Fitting an antibody to a mixed patch on a transporting ATPase

A protein surface that mixes charged and greasy side chains poses two problems at once. Its hydrophobic groups need close-fitting cover, while its polar groups need new partners for any water they lose. The site here is such a surface, formed by helices and nearby loops on a transporting ATPase from Gammaproteobacteria, possibly a single domain of it.

The target sequence: MNLTGRTDAVQAEFEKVEIKPQAVEWILSASCGFRFQVSCDNLSGDREPDRVVFTLKVREQVLRYLVQGMPERTQILSDRLRAYYKIDSLTAVHFPVPS

The starting antibody Fv: VH: QVQLQQSGAELMNPGASVKISCKSTGYIFPNNAIEWVKQRPGHGLEWMGEIHAKKDLSNHNEKFKGKAIFTADASSNTAYMELSSLTSEDSAVYYCARRAQEGGGQLDYWGQGTLVTVSA VL: DVLMTQTPLSLPVSLGDQASISCRSSQTLDDDDGDNDLEWYLQKPGQSPKLLIYKVSKRASGVPDRVSGSGSGTDFTLKISRVEAEDLGVYYCFQSDVLSDTFGGGTKLEIK

A model of the two together, with the target as the first chain:
Amino acid sequence: MNLTGRTDAVQAEFEKVEIKPQAVEWILSASCGFRFQVSCDNLSGDREPDRVVFTLKVREQVLRYLVQGMPERTQILSDRLRAYYKIDSLTAVHFPVPS
Amino acid sequence: QVQLQQSGAELMNPGASVKISCKSTGYIFPNNAIEWVKQRPGHGLEWMGEIHAKKDLSNHNEKFKGKAIFTADASSNTAYMELSSLTSEDSAVYYCARRAQEGGGQLDYWGQGTLVTVSA
Amino acid sequence: DVLMTQTPLSLPVSLGDQASISCRSSQTLDDDDGDNDLEWYLQKPGQSPKLLIYKVSKRASGVPDRVSGSGSGTDFTLKISRVEAEDLGVYYCFQSDVLSDTFGGGTKLEIK
């Protein structure tokens, strides 16, 4: 068990369930021009190394959605938000690598 | 009439770099991602990554980060893959393929392949 | 990464036989729309791969009705109802769901 009370199997299952929803949240936040931070606190407290690693995984999913396609409802909402907030397109600068 | 035409075979020394081209015709090149796929002799297919010229984005299979660099030139409708620090494990046929904008993002058109041979 | 395991590795058949190829993923392949981004490709000797099936069961243009795909979750199947000479080659499944896109190891469909 790690210091958060998770085994490796529990951590992997958390990531499987949370990566896609948080990628959607990030895309929608970026569609409004807002900054986004991943949430890791549902299973234990956050630590900066765990947050950075998880953010990179969520970011990878965002980039896959942008290149390969996102869920229809997400695409529609992103399009409407970007039109309202006057953001032409989402690019890598909207999804910075965490530091 | 979508076509992807790849550059010709390459014979390379270990430690060198090689750049493979994939020229697209018959569609609006920057609107689709281009995928890169590796096939070693006697082995299966391995996804290396992709580039989307219009969105200025690329994604890598983690295994190939640091090995492969993807670029694109929208004015010539050409995607490129550069392989660095070549070893015998890089000897393979490399394919480019177009990812469809509709459906499931399937790889609907493929180039003819580029054989890279790294001398032992 | 998602591991895609194909069975069998080699499938010898007679022309006219039914062929069935299995692809199993190391984790569930689900998307938000209930469809999986699971595809099948055929590579004939000396040729580039060709798309046969996308979204588990949808046939690409020009693919005959005797080729069909099915499955869900972790288990996916490609079936050819009556094998013809043009069906021979290596079949690959492919997923593009989470983390890295992954091909299966391939199944060679060949004449007995």

All structures and outcomes here were computed rather than measured, with each effect judged by comparing the scores of predicted interfaces. Numbering runs sequentially along each chain, and antibody residues are labelled heavy or light.

In the starting model, the heavy chain's second binding loop, CDR-H2, lay against the target's Leu63, Leu66, Val67 and Ala92. Heavy Glu50, heavy Arg99 and light Asp101 gathered around target Gln68, while the light chain also reached the target's Lys20, Arg64 and Pro71. A script chose the edits, applying them to the running best, which at first was this starting design.

1. The first design combined light Asp32→Phe with light Asp101→Trp. Asp32, in CDR-L1, had rested against target Pro71, and Asp101, in CDR-L3, had formed a salt bridge with target Arg64 and a hydrogen bond with target Gln68. The modelled interface deteriorated, and the edits were dropped. The antibody could no longer be placed with confidence. Removing the charged partner of Arg64 was a plausible cause, but the two edits could not be judged separately.

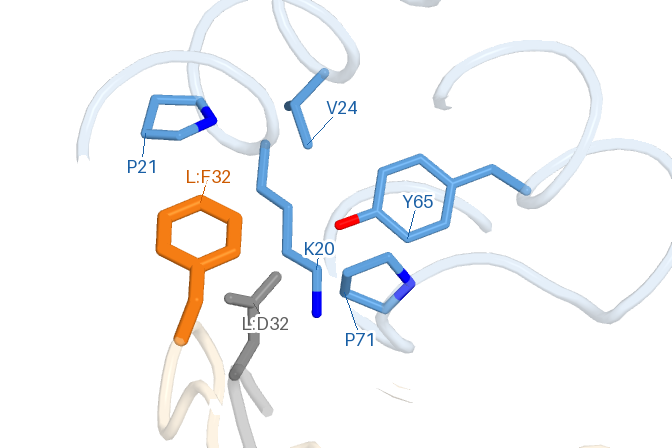
Light Asp32→Phe near the target's Lys20, Pro21, Val24, Tyr65 and Pro71, with the old side chain gray, the new one orange and target residues blue. Dashes in these pictures mark polar contacts in a single prediction; some don't hold up in repeat predictions, and the text doesn't count them.

2. Heavy Ser58→Ala removed a hydroxyl from a CDR-H2 residue that only grazed target Leu63. The score was essentially unchanged, so the starting design stayed. Alanine made no lasting contact with the target, which suggested that this side chain had little part in the interface.

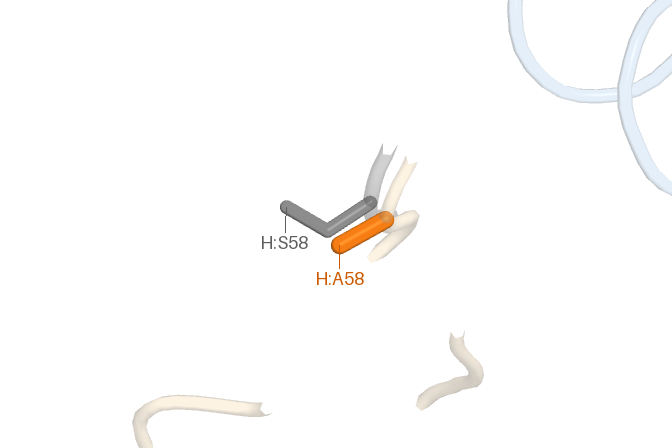
Heavy Ser58→Ala, with no target residue close enough to be drawn.

3. Next door, heavy Leu57→Phe enlarged a side chain that nestled against the target's Leu66, Val67 and Ala92. This was predicted to weaken binding, and leucine was retained. No reliable pose emerged. Both residues are hydrophobic, so the likely trouble was shape: a rigid, flat ring may not settle where a branched aliphatic chain does.

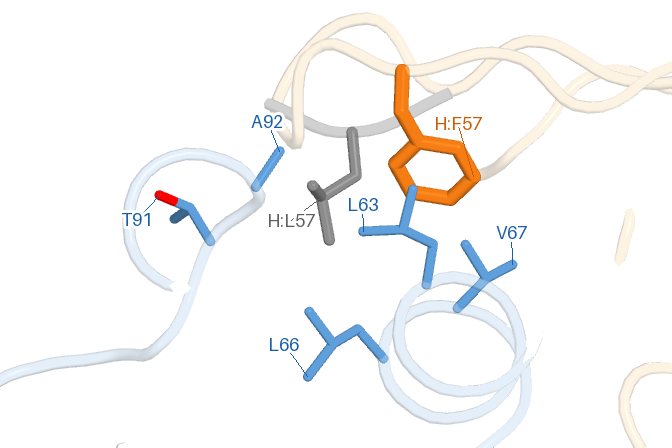
Heavy Leu57→Phe beside the target's Leu63, Leu66, Val67, Thr91 and Ala92.

4. Light Asp97→Glu and light Ser100→Gln lengthened two polar side chains in CDR-L3. Asp97 had brushed the target's Lys20 and Arg64, and Ser100 had brushed only Arg64. The pair was inferior by the score and was set aside. The model gave no dependable arrangement of the complex, and such faint original contacts did not explain the loss.

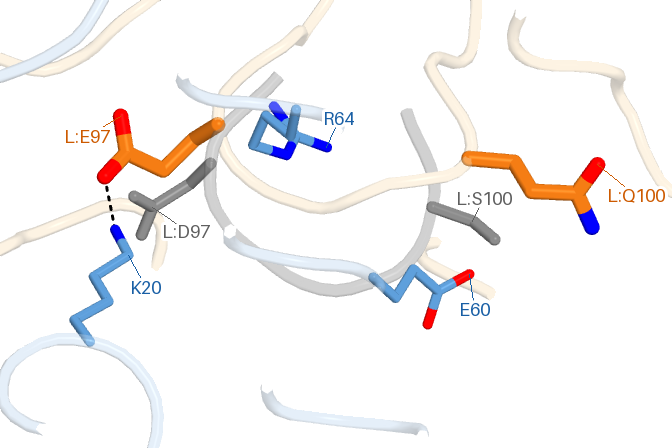
Light Asp97→Glu and light Ser100→Gln near the target's Lys20, Glu60 and Arg64.

5. Heavy Lys55→Met came together with light Asp30→Glu. Lys55, in CDR-H2, had donated a hydrogen bond to the backbone of target Leu66, while the backbone of Asp30, in CDR-L1, had bonded to target Lys20. The modelled interaction got weaker, and neither edit was kept. The pose became uncertain. Methionine cannot replace lysine's hydrogen bond, and glutamate holds its charge farther out than aspartate, so either change might have contributed.

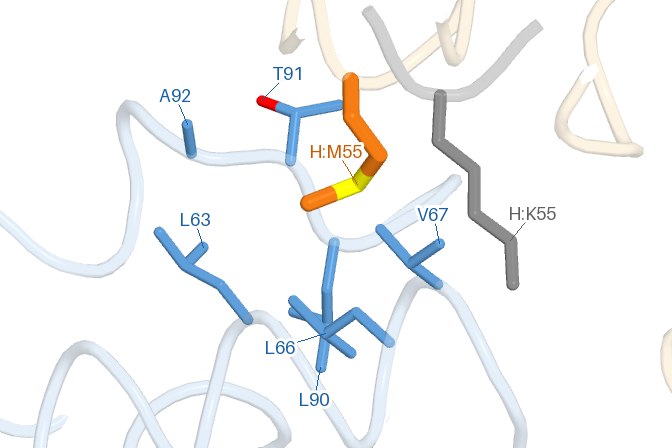
Heavy Lys55→Met near the target's Leu63, Leu66, Val67, Leu90, Thr91 and Ala92.

6. Heavy His52→Ser shrank a CDR-H2 residue that sat against target Val67. The modelled interface improved, and this design became the running best. Serine still touched Val67, although heavy Lys55 lost its bond to target Leu66 and light Asp32 came away from target Pro71. The contacts alone did not explain the gain. Perhaps the smaller residue let the loop sit more comfortably over the valine.

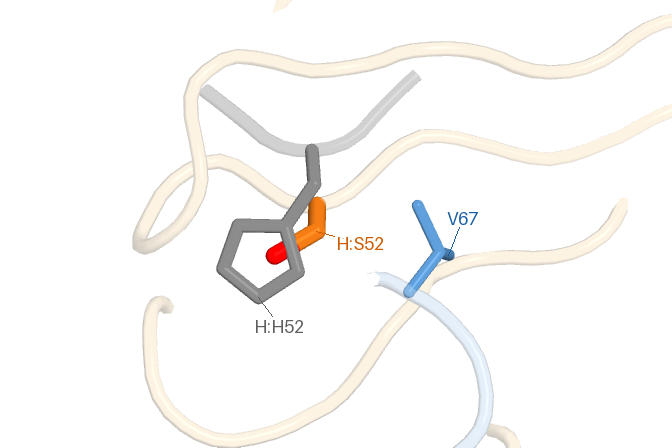
Heavy His52→Ser next to target Val67.

7. In CDR-H3, heavy Gly103→Pro replaced a residue that shared a backbone-to-backbone hydrogen bond with target Gln68. The score hardly moved, and glycine stayed. Proline lay against the target's Gly69 and Met70, but the hydrogen bond was gone. Since proline has no backbone NH to donate, this looked like an even exchange of a polar contact for packing.

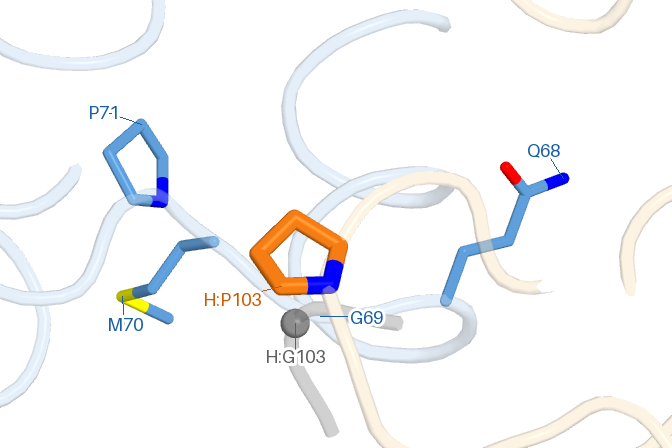
Heavy Gly103→Pro beside the target's Gln68, Gly69, Met70 and Pro71.

8. Heavy Ser52→Tyr and heavy Gly104→Tyr put large rings at two small positions. Ser52 had been in contact with target Val67, and Gly104, in CDR-H3, had skimmed target Gln68. The combination was expected to hurt binding and was discarded. The model could not settle on a pose. Crowding at position 52 would fit the earlier preference for serine over histidine, though the other tyrosine could equally have been responsible.

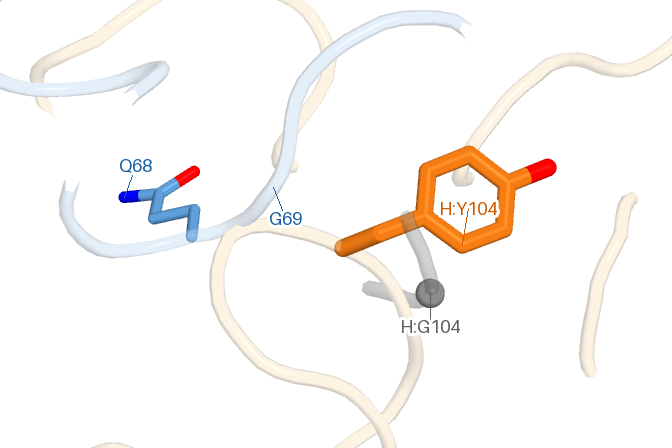
Heavy Gly104→Tyr, laid onto the earlier design's pose, near the target's Gln68 and Gly69.

9. Heavy Gly104→Asn revisited that glycine at the edge of target Gln68, this time alone. Predicted binding stayed about level, and the edit was not adopted. Asparagine found no steady partner on the target. In this setting the loop apparently had room for a modest side chain but no use for it.

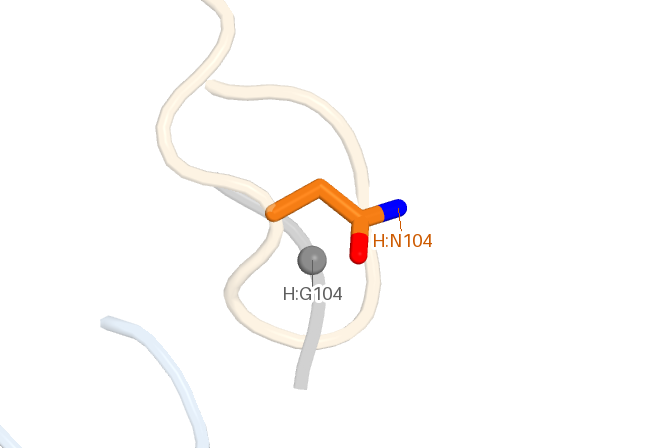
Heavy Gly104→Asn, with no target residue within drawing range.

10. Light Ser100→Met placed a long, nonpolar side chain where serine had only just reached target Arg64. The result was a tie by the score, leaving the running best in place. Methionine did not engage the target consistently. Elsewhere, heavy Lys65 gained a salt bridge with target Glu60, and the backbone of light Asp97 bonded to target Arg64. Extra contacts evidently did not guarantee a better interface.

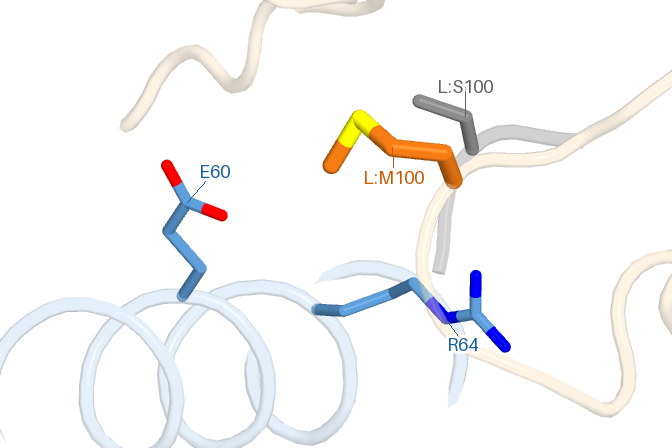
Light Ser100→Met near the target's Glu60 and Arg64.

11. Light Asp35→Ser was paired with light Asp101→Glu. Asp35, in CDR-L1, had no regular target contact, whereas Asp101 held its salt bridge to target Arg64 and its hydrogen bond to target Gln68. The modelled interaction was about as strong as before, and the edits were not carried forward. Ser35 stayed clear of the target, and Glu101 reproduced both interactions. That suggested the carboxylate mattered more than the exact length of its tether.

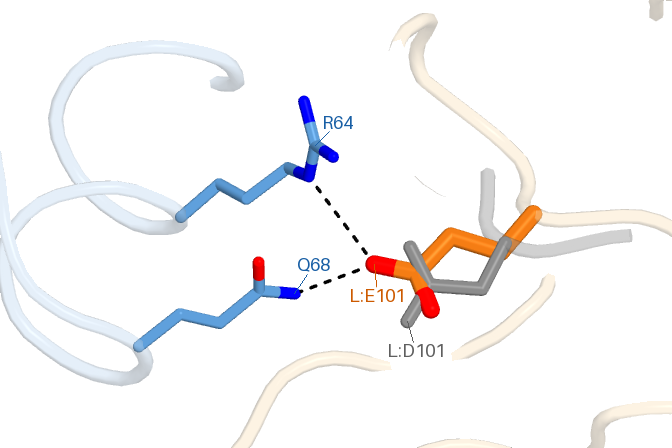
Light Asp101→Glu with the target's Arg64 and Gln68.

12. Heavy Leu57→Phe returned, now with serine at heavy position 52. The leucine still lay on the target's Leu66, Val67 and Ala92. Once more the modelled interface deteriorated, and leucine remained. The complex again lacked a trustworthy pose, so shrinking the nearby residue had apparently not made the ring any easier to accommodate.

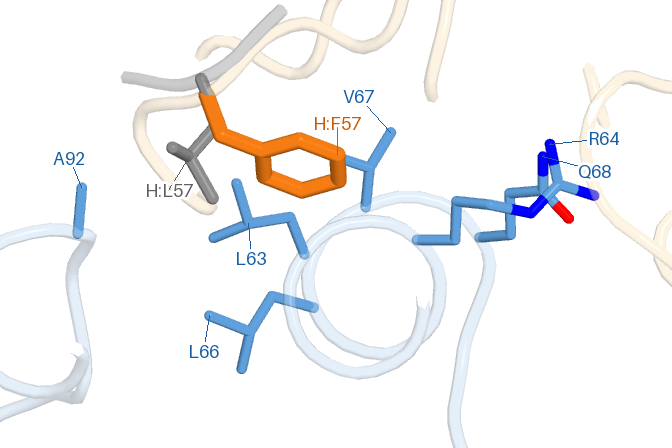
Heavy Leu57→Phe, laid onto the earlier design's pose, near the target's Leu63, Leu66, Val67 and Ala92.

13. Heavy Ala33→Met was combined with light Asp101→Tyr. Ala33, in CDR-H1, had made glancing contact with target Val67, and Asp101 had linked the target's Arg64 and Gln68. The design was predicted to weaken binding sharply and was rejected. No convincing pose was found. As in design 1, an aromatic ring had replaced the acid facing Arg64, which pointed to a need for that charge. Methionine might also have crowded Val67.

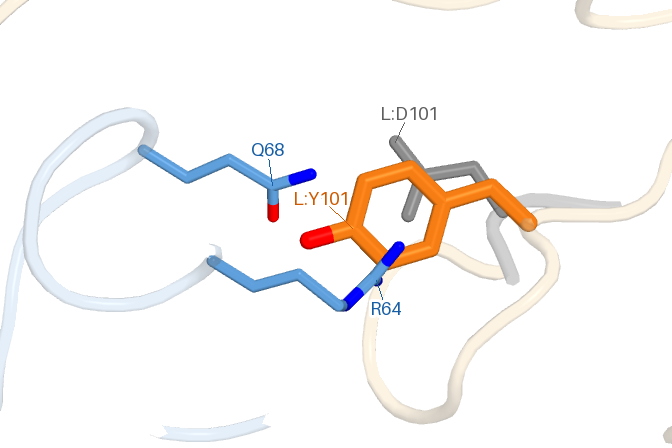
Light Asp101→Tyr, laid onto the earlier design's pose, by the target's Arg64 and Gln68.

14. Heavy Gln101→Asn accompanied light Asp32→Tyr. Gln101, in CDR-H3, had been at the fringe of target Gln68, and Asp32 by now had no stable contact. The modelled interaction got stronger, and both edits entered the running best. Asn101 made no steady contact, but Tyr32 spread across the target's Lys20, Pro21, Val24 and Pro71. The backbone of light Asp97 also bonded to target Arg64. A ring suits prolines, valine and the hydrocarbon stem of lysine, making tyrosine the likelier contributor, although it was not tested alone. The similar phenylalanine in design 1 may have been masked by its companion edit.

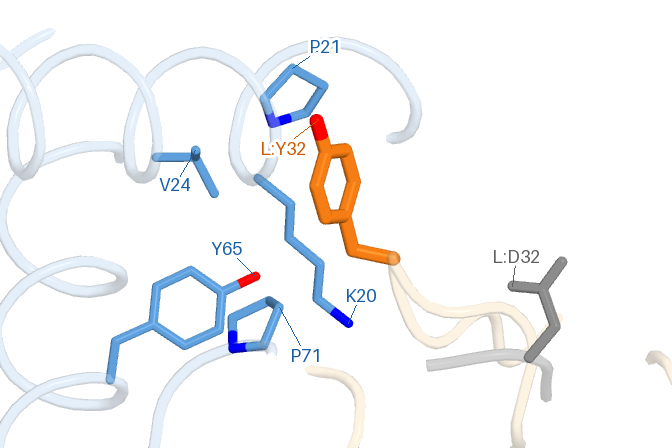
Light Asp32→Tyr, with the old binder laid onto the new pose, by the target's Lys20, Pro21, Val24, Tyr65 and Pro71.

15. Light Tyr32→Gln and light Ser96→Gly came next. Tyr32 had covered the patch around target Pro21, and the backbone of Ser96, in CDR-L3, had bonded to target Arg64. The pair was expected to hurt, so the running best stood. Gln32 only grazed the target's Val17 and Pro21, and Gly96 scarcely reached Arg64. Light Asp97 traded its bond to Arg64 for a salt bridge with target Lys20, while heavy Arg99 came close to the like charge of Arg64. Lost ring packing and a looser loop were both plausible causes.

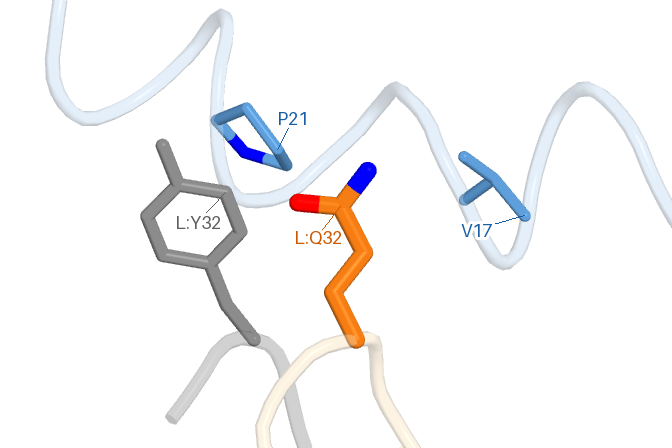
Light Tyr32→Gln, with the old binder laid onto the new pose, near the target's Val17 and Pro21.

16. Heavy Gly103→Pro was tried again, in a design where the glycine no longer had a steady target contact. This time it was predicted to strengthen binding, and it joined the running best. Proline fitted against the target's Tyr65, Gly69, Met70 and Pro71, and the backbones of heavy Glu102 and Gly104 both bonded to target Gln68. Light Asp101 lost its bond to Gln68, light Asp97 its bond to target Arg64, and heavy Leu57 its contact with target Ala92. Unlike in design 7, the glycine had no hydrogen bond to give up, which may explain why a stiffer, better-packed loop now paid off.

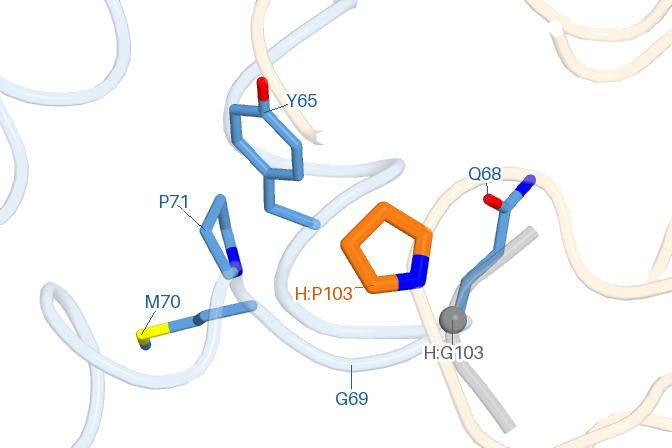
Heavy Gly103→Pro, with the old binder laid onto the new pose, against the target's Tyr65, Gln68, Gly69, Met70 and Pro71.

17. Heavy Gly104→Asn was joined by light Asp97→Glu. The backbone of Gly104 had bonded to target Gln68, and that of Asp97 to target Lys20. The design was far inferior by the score and was not kept. Asn104 preserved its backbone bond, but Glu97 merely brushed target Arg64. Heavy Glu102 lost its bond to Gln68, light Asp31 replaced light Asp30 as a partner of Lys20, and heavy Arg99 approached the positive Arg64. Both designs containing Glu97 had fared poorly, which cast suspicion on it. Still, asparagine's earlier harmlessness might not have held beside the new proline.

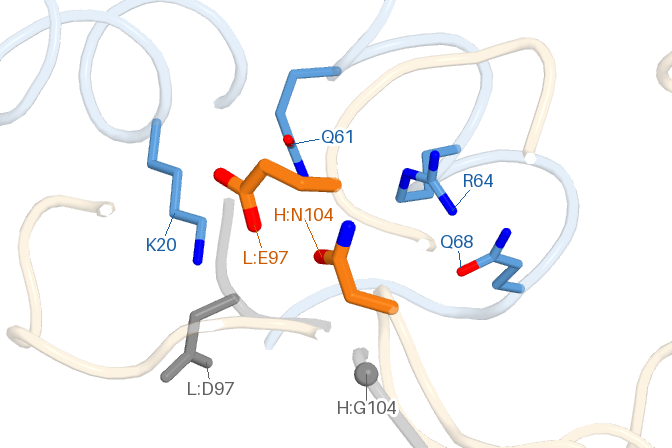
Heavy Gly104→Asn and light Asp97→Glu near the target's Lys20, Gln61, Arg64 and Gln68.

The overall best was design 16, carrying heavy His52→Ser, heavy Gln101→Asn, heavy Gly103→Pro and light Asp32→Tyr. It was far superior to the start by the score, though its predicted interface was only moderately confident.

Its sequence: VH: QVQLQQSGAELMNPGASVKISCKSTGYIFPNNAIEWVKQRPGHGLEWMGEISAKKDLSNHNEKFKGKAIFTADASSNTAYMELSSLTSEDSAVYYCARRANEPGGQLDYWGQGTLVTVSA VL: DVLMTQTPLSLPVSLGDQASISCRSSQTLDDYDGDNDLEWYLQKPGQSPKLLIYKVSKRASGVPDRVSGSGSGTDFTLKISRVEAEDLGVYYCFQSDVLSDTFGGGTKLEIK

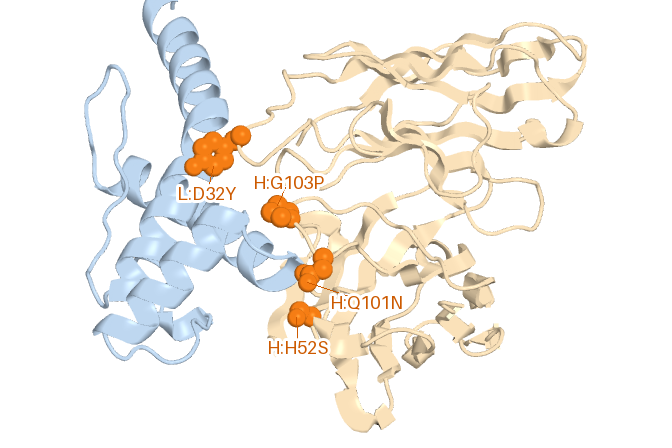
The final complex, with the target pale blue, the binder pale orange and side chains that differ from the start shown as orange spheres.

On the target's hydrophobic surfaces, the predictions favored a different shape for each patch. Leucine at heavy 57 covered Leu63, Leu66 and Val67, with a small serine at heavy 52 and heavy Asn59 also meeting Val67. Proline at heavy 103 suited Tyr65 and the loop from Gly69 to Pro71, though it helped only after the edits of design 14. Tyrosine at light 32 lay over Lys20, Pro21 and Val24.

For the target's polar groups, the predictions favored acids and backbone hydrogen bonds. Arg64 paired with a carboxylate at light 101, either aspartate or glutamate, and with the backbone of light Ser96. Lys20 was held by light Asp30, light Asp33 and the backbone of light Asp97. Gln68 bonded to heavy Glu50 and the backbones of heavy Glu102 and Gly104, with heavy Arg99 packed alongside.

The clearest thing to avoid was phenylalanine at heavy 57. With less certainty, because the edits came in pairs, the predictions also disfavored aromatic rings at light 101, added bulk at heavy 33, 52 or 104, glutamate at light 97, and giving up the ring at light 32.